A nanobody against a winged helix-turn-helix regulator

An isoleucine on a helix, with a leucine beside it and charged residues around it, marks this site on a winged helix-turn-helix transcriptional regulator from Bacillota. Every structure and binding effect described here is a computer prediction, and none is measured.

Target sequence: MNCQTNLKLPLKELSHNGVMNKAKTLDEKLLDLLKEDGNQSAAGLAEIVGSSQRTVQRALRRLMDEGKIEHVGSNRFGHYVIK

Starting nanobody: DVQLVESGGGLVQAGGSLRVSCAASGRTSSLITMGWFRQAPGKEREFVAAINKYSDITYYADSVKGRFTISRDSAKNTVYLQMNSLKPEDTAVYYCAAARTFRRSQLPRPDFYNYWGQGTQVTVSS

Computed backbone of the complex, before any changes:
Amino acid sequence: MNCQTNLKLPLKELSHNGVMNKAKTLDEKLLDLLKEDGNQSAAGLAEIVGSSQRTVQRALRRLMDEGKIEHVGSNRFGHYVIK
Amino acid sequence: DVQLVESGGGLVQAGGSLRVSCAASGRTSSLITMGWFRQAPGKEREFVAAINKYSDITYYADSVKGRFTISRDSAKNTVYLQMNSLKPEDTAVYYCAAARTFRRSQLPRPDFYNYWGQGTQVTVSS
């Protein structure tokens, strides 16, 4: 059984014609979500942003490597905080 | 504390079009799902459409697919429902609803939504 979320959504979105707002990147979306609630799983975040769990896990790793977020506490009971 | 205010309801002939709007104010940064429900007299409130703020993916009840379009304007914290090819059975009070998360399986459930507007009447005459 494939356990991946199979929802394939474009990471690149065209905004509305006319008055264009810049589309947020996946990383920016994740930062917004974690600022509101740091106690979210990669699977939950993936459903919200419309990406695979693996794609979100990679983005979270990248944000941690870049020092923008930190995982605080144990792997089991920890959460993310914005740095 | 989020407030939702609908507008744009009215009387329209069958086959016509109407756009309703929902303006969100207050702590709108916490909102992820916004959508529309409707309630005809003597019926239960039913799901119409929803949009996810982060993906901009839209979802529709089968009864309105192809006729209704939900969209949003993030700069104004406003969601729209464009209703085309209206039928008398579309007559209802239309309610804006918003939730602090997104779960596709929960979209049709009124108890998924944290905030509700007061509703706007849409009447479609024969």

Both chains are numbered sequentially, without an antibody numbering scheme. That isoleucine is the target's Ile48, and all three binding loops of the nanobody reach it. In CDR1, Ile32 rests on target Leu33 and Ile48, while Arg27 forms a salt bridge and Ser29 a hydrogen bond with target Glu36. In CDR2, Asn52 hydrogen-bonds to the Ile48 backbone. Tyr54 lies against target Lys29, Asp32, Leu33 and Ile48, and its backbone hydrogen-bonds to Lys29. In CDR3, Phe102 covers target Glu47 and Ile48, and the Arg104 backbone hydrogen-bonds to Glu47.

Each step makes substitutions in the nanobody and is compared with the parent sequence, the best design up to that point.

Q: What happens on changing tyrosine 54 to isoleucine and serine 55 to tyrosine?

A: The pair is strongly disfavored by the calculation. In the parent, Tyr54 spans the target's Leu33 and Ile48 patch and Ser55 grazes Val49. The variant cannot be placed reliably, so its contacts are unknown. Losing the broad ring may matter, but the two effects cannot be separated.

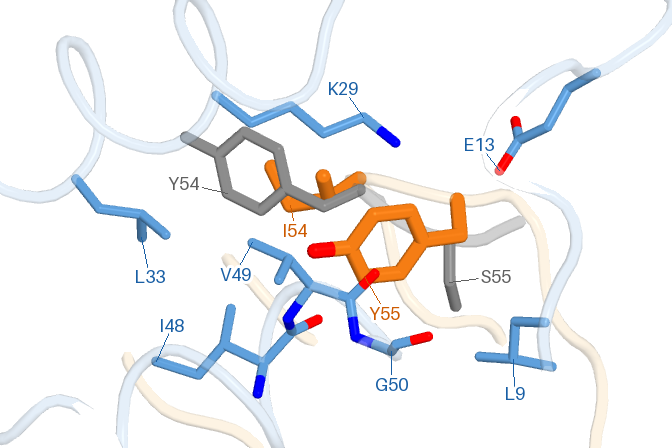
Tyrosine 54 to isoleucine and serine 55 to tyrosine are overlaid on the parent pose near Lys29, Leu33, Ile48 and Val49, with old side chains gray, new ones orange and target residues blue. The close-ups each come from a single predicted structure, whose polar contacts are dashed; the description keeps to bonds found in a majority of the models.

Q: How about isoleucine 32 to lysine with tyrosine 54 to arginine?

A: Binding is predicted to weaken sharply. Both original side chains cover target Leu33 and Ile48, and no dependable binding arrangement emerges without them. Positive charges are probably poor partners for this nonpolar surface.

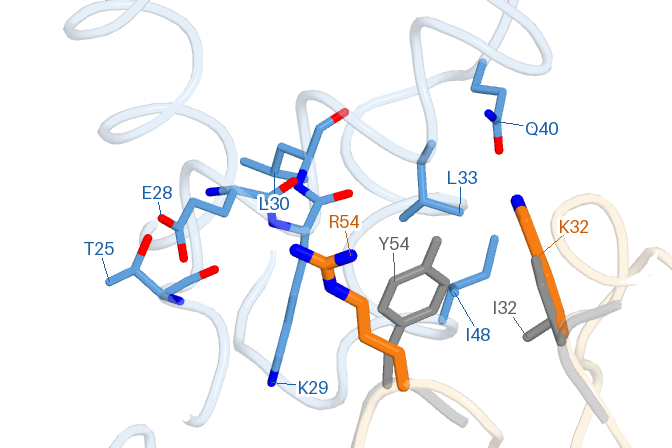
Isoleucine 32 to lysine and tyrosine 54 to arginine are laid onto the parent pose near target Lys29, Leu33 and Ile48.

Q: What does serine 55 to tyrosine do alongside isoleucine 57 to valine?

A: The calculation disfavors this step. Tyr55 reaches further than serine, contacting target Val49 and Gly50 and hydrogen-bonding to the Glu47 backbone. However, Val57 gives up a faint contact with target Leu9, the nanobody moves, and Tyr54 loses touch with Asp32. The new contacts may come at the expense of the existing fit.

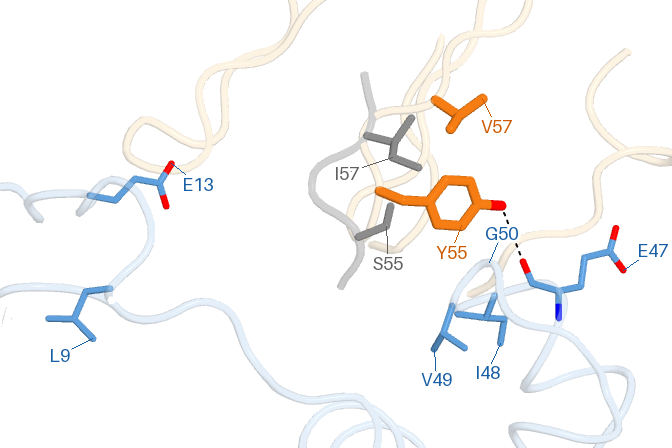
Serine 55 to tyrosine and isoleucine 57 to valine are shown with target Leu9, Glu47, Val49 and Gly50.

Q: And serine 55 to asparagine with arginine 103 to tyrosine?

A: These substitutions are predicted to weaken binding greatly. Ser55 only skims target Val49, and Arg103 in CDR3 skims Gly44, Glu47 and Ile48. The variant has no trustworthy placement, and such light contacts do not explain so large a loss.

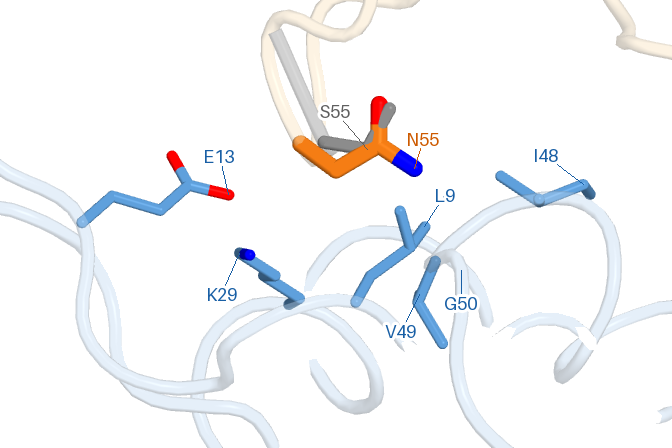
Serine 55 to asparagine is overlaid on the parent pose beside target Ile48, Val49 and Gly50.

Q: What comes of isoleucine 57 to asparagine and threonine 101 to asparagine?

A: The pair is favored by the calculation and becomes the parent sequence. The nanobody repositions, and residue 57 in CDR2 trades its faint contact with target Leu9 for a firmer one with Thr5. Residue 101 in CDR3 brushes Ile48 both before and after. A polar amide may suit the polar Thr5 region, though neither substitution is tested alone.

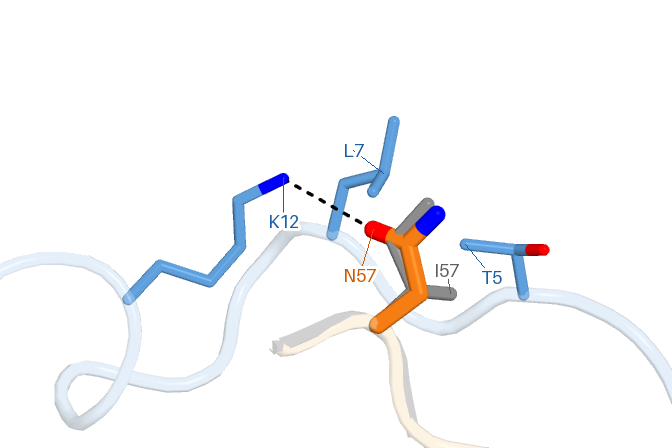
Isoleucine 57 to asparagine is shown near target Thr5, Leu7 and Lys12, with the old nanobody laid onto the new pose.

Q: What is the effect of lysine 53 to phenylalanine and tyrosine 113 to tryptophan?

A: Together they are predicted to strengthen binding, and both are carried forward. Neither position 53 in CDR2 nor position 113 in CDR3 keeps a consistent contact with the target, before or after, so contacts do not explain the gain. The new rings might help support the loops.

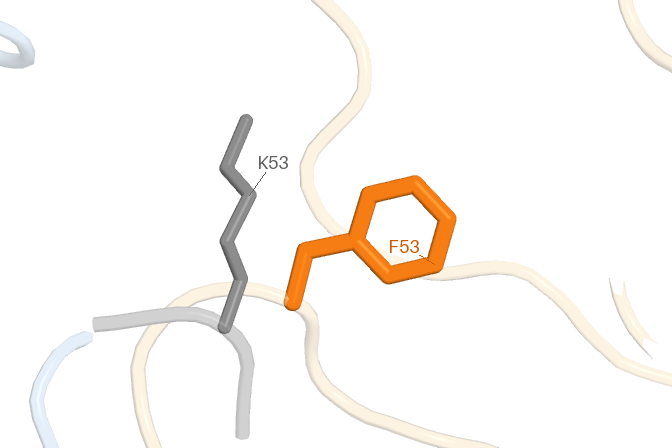
Lysine 53 to phenylalanine is shown, with no target residue near enough to draw.

Q: How do phenylalanine 102 to histidine and arginine 103 to threonine fare?

A: Predicted binding weakens. His102 still lies against target Glu47 and Ile48, but Thr103 keeps only a light touch on Glu47, and the nanobody sits differently. Histidine is smaller and more polar than phenylalanine, so it may cover Ile48 less well.

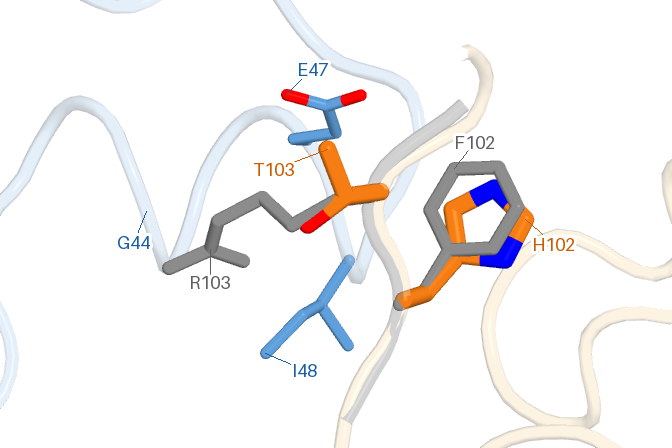
Phenylalanine 102 to histidine and arginine 103 to threonine appear with target Gly44, Glu47 and Ile48.

Q: What about serine 30 to lysine with asparagine 57 to aspartate?

A: The calculation is essentially indifferent, so the parent stays. Lys30 in CDR1 only grazes target Glu36, as serine does, despite its complementary charge. The binding position changes, and Asp57 loses what in this parent are light contacts with target Thr5 and Asn6. Those contacts appear to be dispensable.

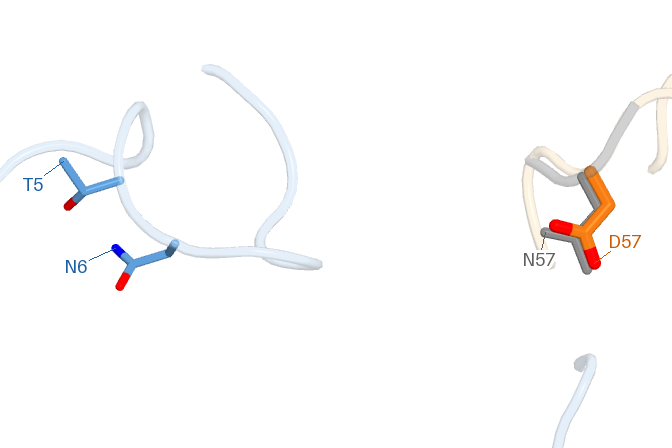
Asparagine 57 to aspartate is shown near target Thr5 and Asn6.

Q: Does anything change with arginine 104 to lysine and glutamine 106 to aspartate?

A: Predicted binding is about the same, and the parent is kept. Lys104 preserves the hydrogen bond to target Glu47, which comes from the nanobody's backbone, and it also keeps a positive charge near that glutamate. Position 106 in CDR3 makes no lasting target contact in either form.

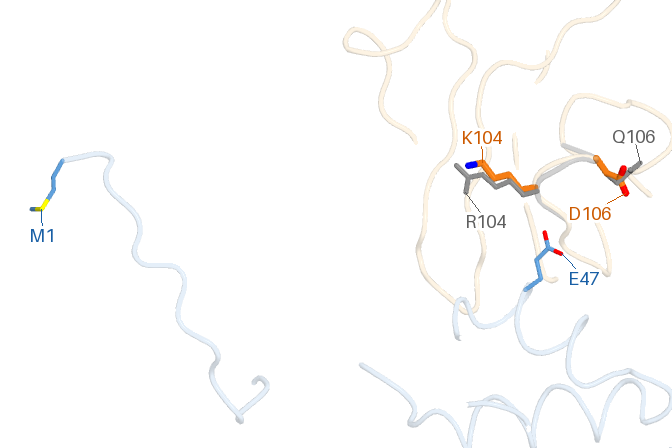
Arginine 104 to lysine and glutamine 106 to aspartate are drawn with target Met1 and Glu47.

Q: What follows from serine 55 to aspartate and arginine 103 to asparagine?

A: This step is disfavored by the calculation. Like serine, Asp55 skims target Ile48, Val49 and Gly50, while Asn103 loses Gly44 and Ile48 and the nanobody moves. Adding a negative charge and removing a positive one may be unhelpful near the acidic Glu47.

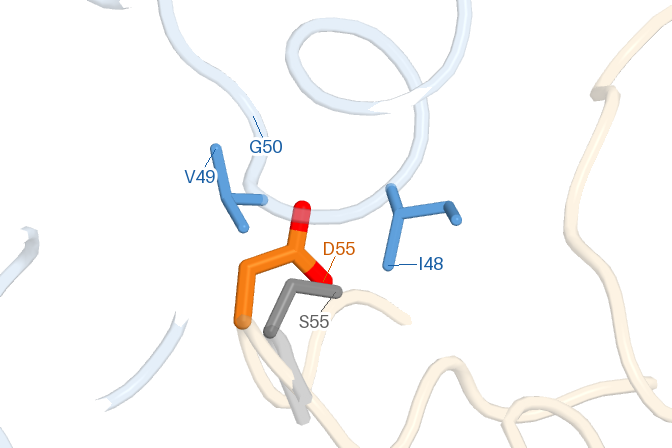
Serine 55 to aspartate is shown beside target Ile48, Val49 and Gly50.

Q: And serine 55 to leucine with threonine 58 to aspartate?

A: The prediction is for weaker binding. Leu55 presses more fully against target Val49 and Gly50, but Asp58 in CDR2 drops a slight contact with Thr5 and the docking changes. Either substitution could be responsible, and closer contact at 55 again brings no overall gain.

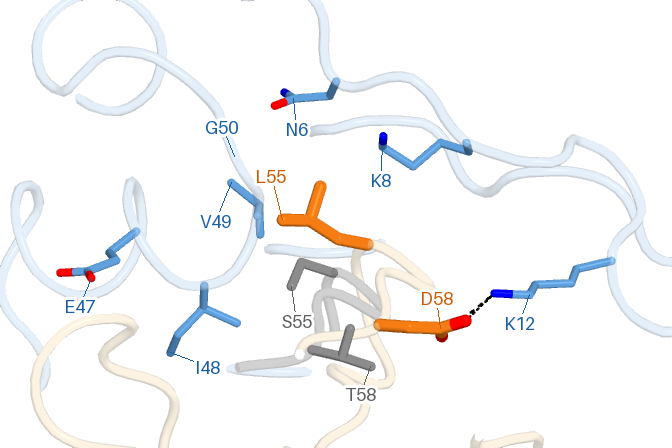
Serine 55 to leucine and threonine 58 to aspartate are shown with target Asn6, Lys8, Val49 and Gly50.

Q: What do threonine 58 to arginine and arginine 103 to threonine do?

A: They leave predicted binding roughly unchanged and are not adopted. The nanobody readjusts, Arg58 loses the light contact with target Thr5, and Thr103 grazes only Glu47. Since threonine at 103 is tolerated here, His102 is the likelier cause of the earlier loss with that pair, unless Arg58 is compensating.

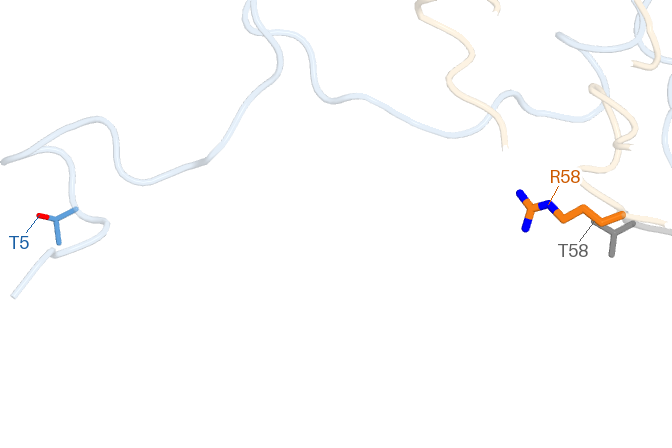
Threonine 58 to arginine is drawn near target Thr5.

Q: What results from tyrosine 54 to methionine and arginine 103 to lysine?

A: The calculation disfavors the combination. Met54 retains the backbone hydrogen bond to target Lys29 and still meets Leu33 and Ile48, but no longer lies along Lys29. Lys103 brushes only Glu47. The nanobody also moves, and its Ser29 loses the hydrogen bond to target Glu36. A flexible chain may brace this patch less well than a flat ring.

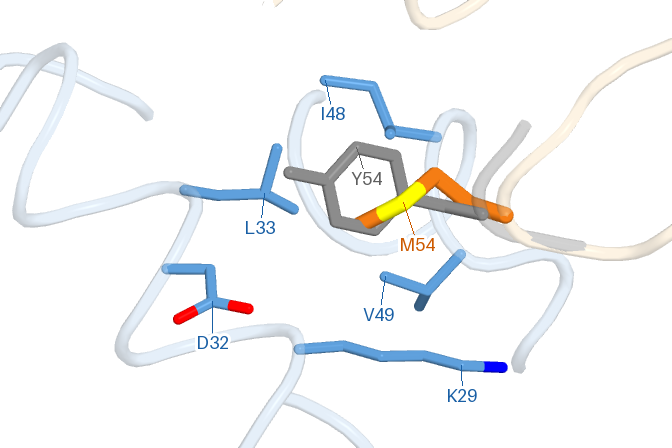
Tyrosine 54 to methionine is shown among target Lys29, Asp32, Leu33 and Ile48.

Q: How does serine 55 to proline with arginine 104 to glutamate turn out?

A: It is heavily disfavored by the calculation. In the parent, Ser55 skims target Ile48, Val49 and Gly50, and Arg104 bonds to Glu47, but the variant's placement is too uncertain to read contacts from. Proline could distort CDR2, and glutamate could repel Glu47.

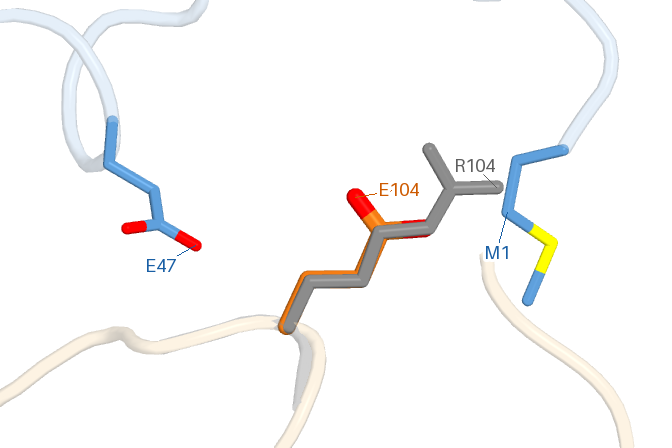
Arginine 104 to glutamate is laid onto the parent pose near target Met1 and Glu47.

Q: What about serine 55 to histidine and proline 108 to aspartate?

A: The calculation finds little difference, and the parent stands. His55 settles against target Val49 as the nanobody adjusts, while position 108 in CDR3 has no regular target contact either way. Position 55 can evidently hold a ring, so size alone does not seem to explain the other results there.

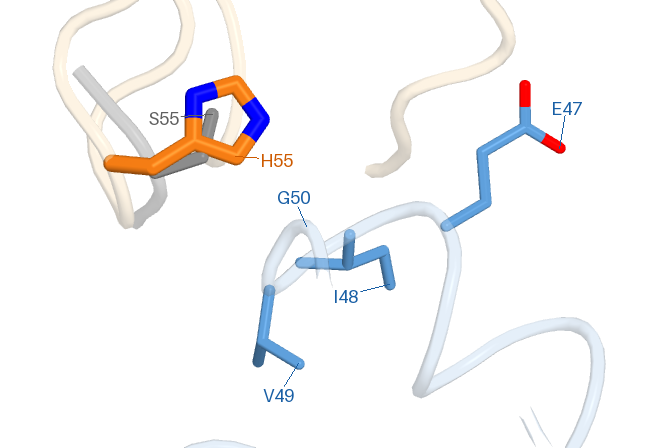
Serine 55 to histidine appears with target Glu47, Ile48, Val49 and Gly50.

Q: What happens with arginine 103 to phenylalanine and arginine 104 to valine?

A: These substitutions are predicted to weaken binding. The nanobody is displaced, both new residues merely graze target Glu47, and the backbone hydrogen bond from 104 is gone. Removing both positive charges beside that glutamate, or changing the loop's shape with a branched valine, may be the cause.

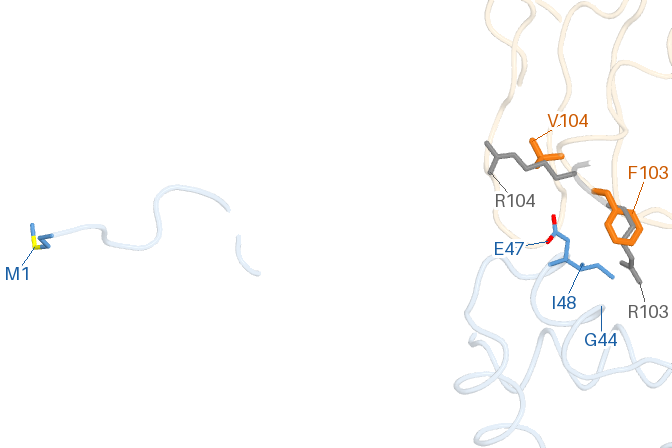
Arginine 103 to phenylalanine and arginine 104 to valine are shown with target Gly44, Glu47 and Ile48.

The best design overall combines lysine 53 to phenylalanine, isoleucine 57 to asparagine, threonine 101 to asparagine and tyrosine 113 to tryptophan. It is strongly favored over the start by the calculation, though its modelled interface is only moderately certain. The starting contacts largely persist, apart from the Arg27 salt bridge and the contact of Tyr54 with target Asp32.

Final nanobody: DVQLVESGGGLVQAGGSLRVSCAASGRTSSLITMGWFRQAPGKEREFVAAINFYSDNTYYADSVKGRFTISRDSAKNTVYLQMNSLKPEDTAVYYCAAARNFRRSQLPRPDFWNYWGQGTQVTVSS

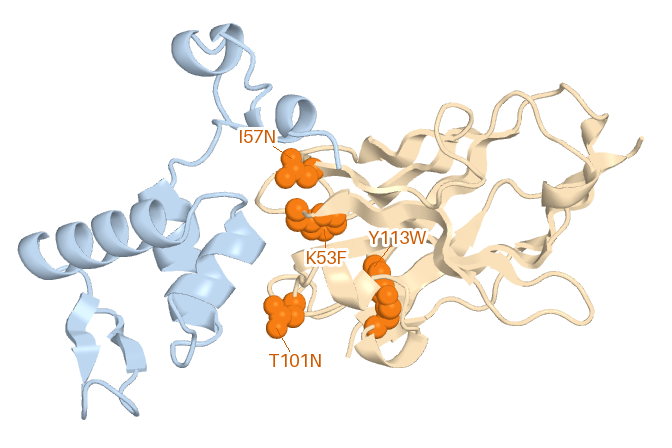
The whole final complex is shown with the target pale blue, the nanobody pale orange and the side chains that differ from the start as orange spheres.

For this target, the predictions favor nonpolar cover over Leu33 and Ile48, supplied by an aliphatic residue at nanobody position 32 and aromatic rings at 54 and 102. Around that core they retain hydrogen bonds from Ser29 to target Glu36, from Asn52 to the Ile48 backbone, and from the backbones of 54 and 104 to Lys29 and Glu47. Position 104 does best with arginine or lysine, and nothing tried at 55 improves on serine. The gains come in pairs outside the core: asparagines at 57 and 101, and aromatic residues at 53 and 113.

With the caution that every substitution is tested with a partner, the predictions argue against charges at 32 and 54, giving up the tyrosine at 54, histidine at 102, proline at 55, and an acidic or branched nonpolar residue at 104.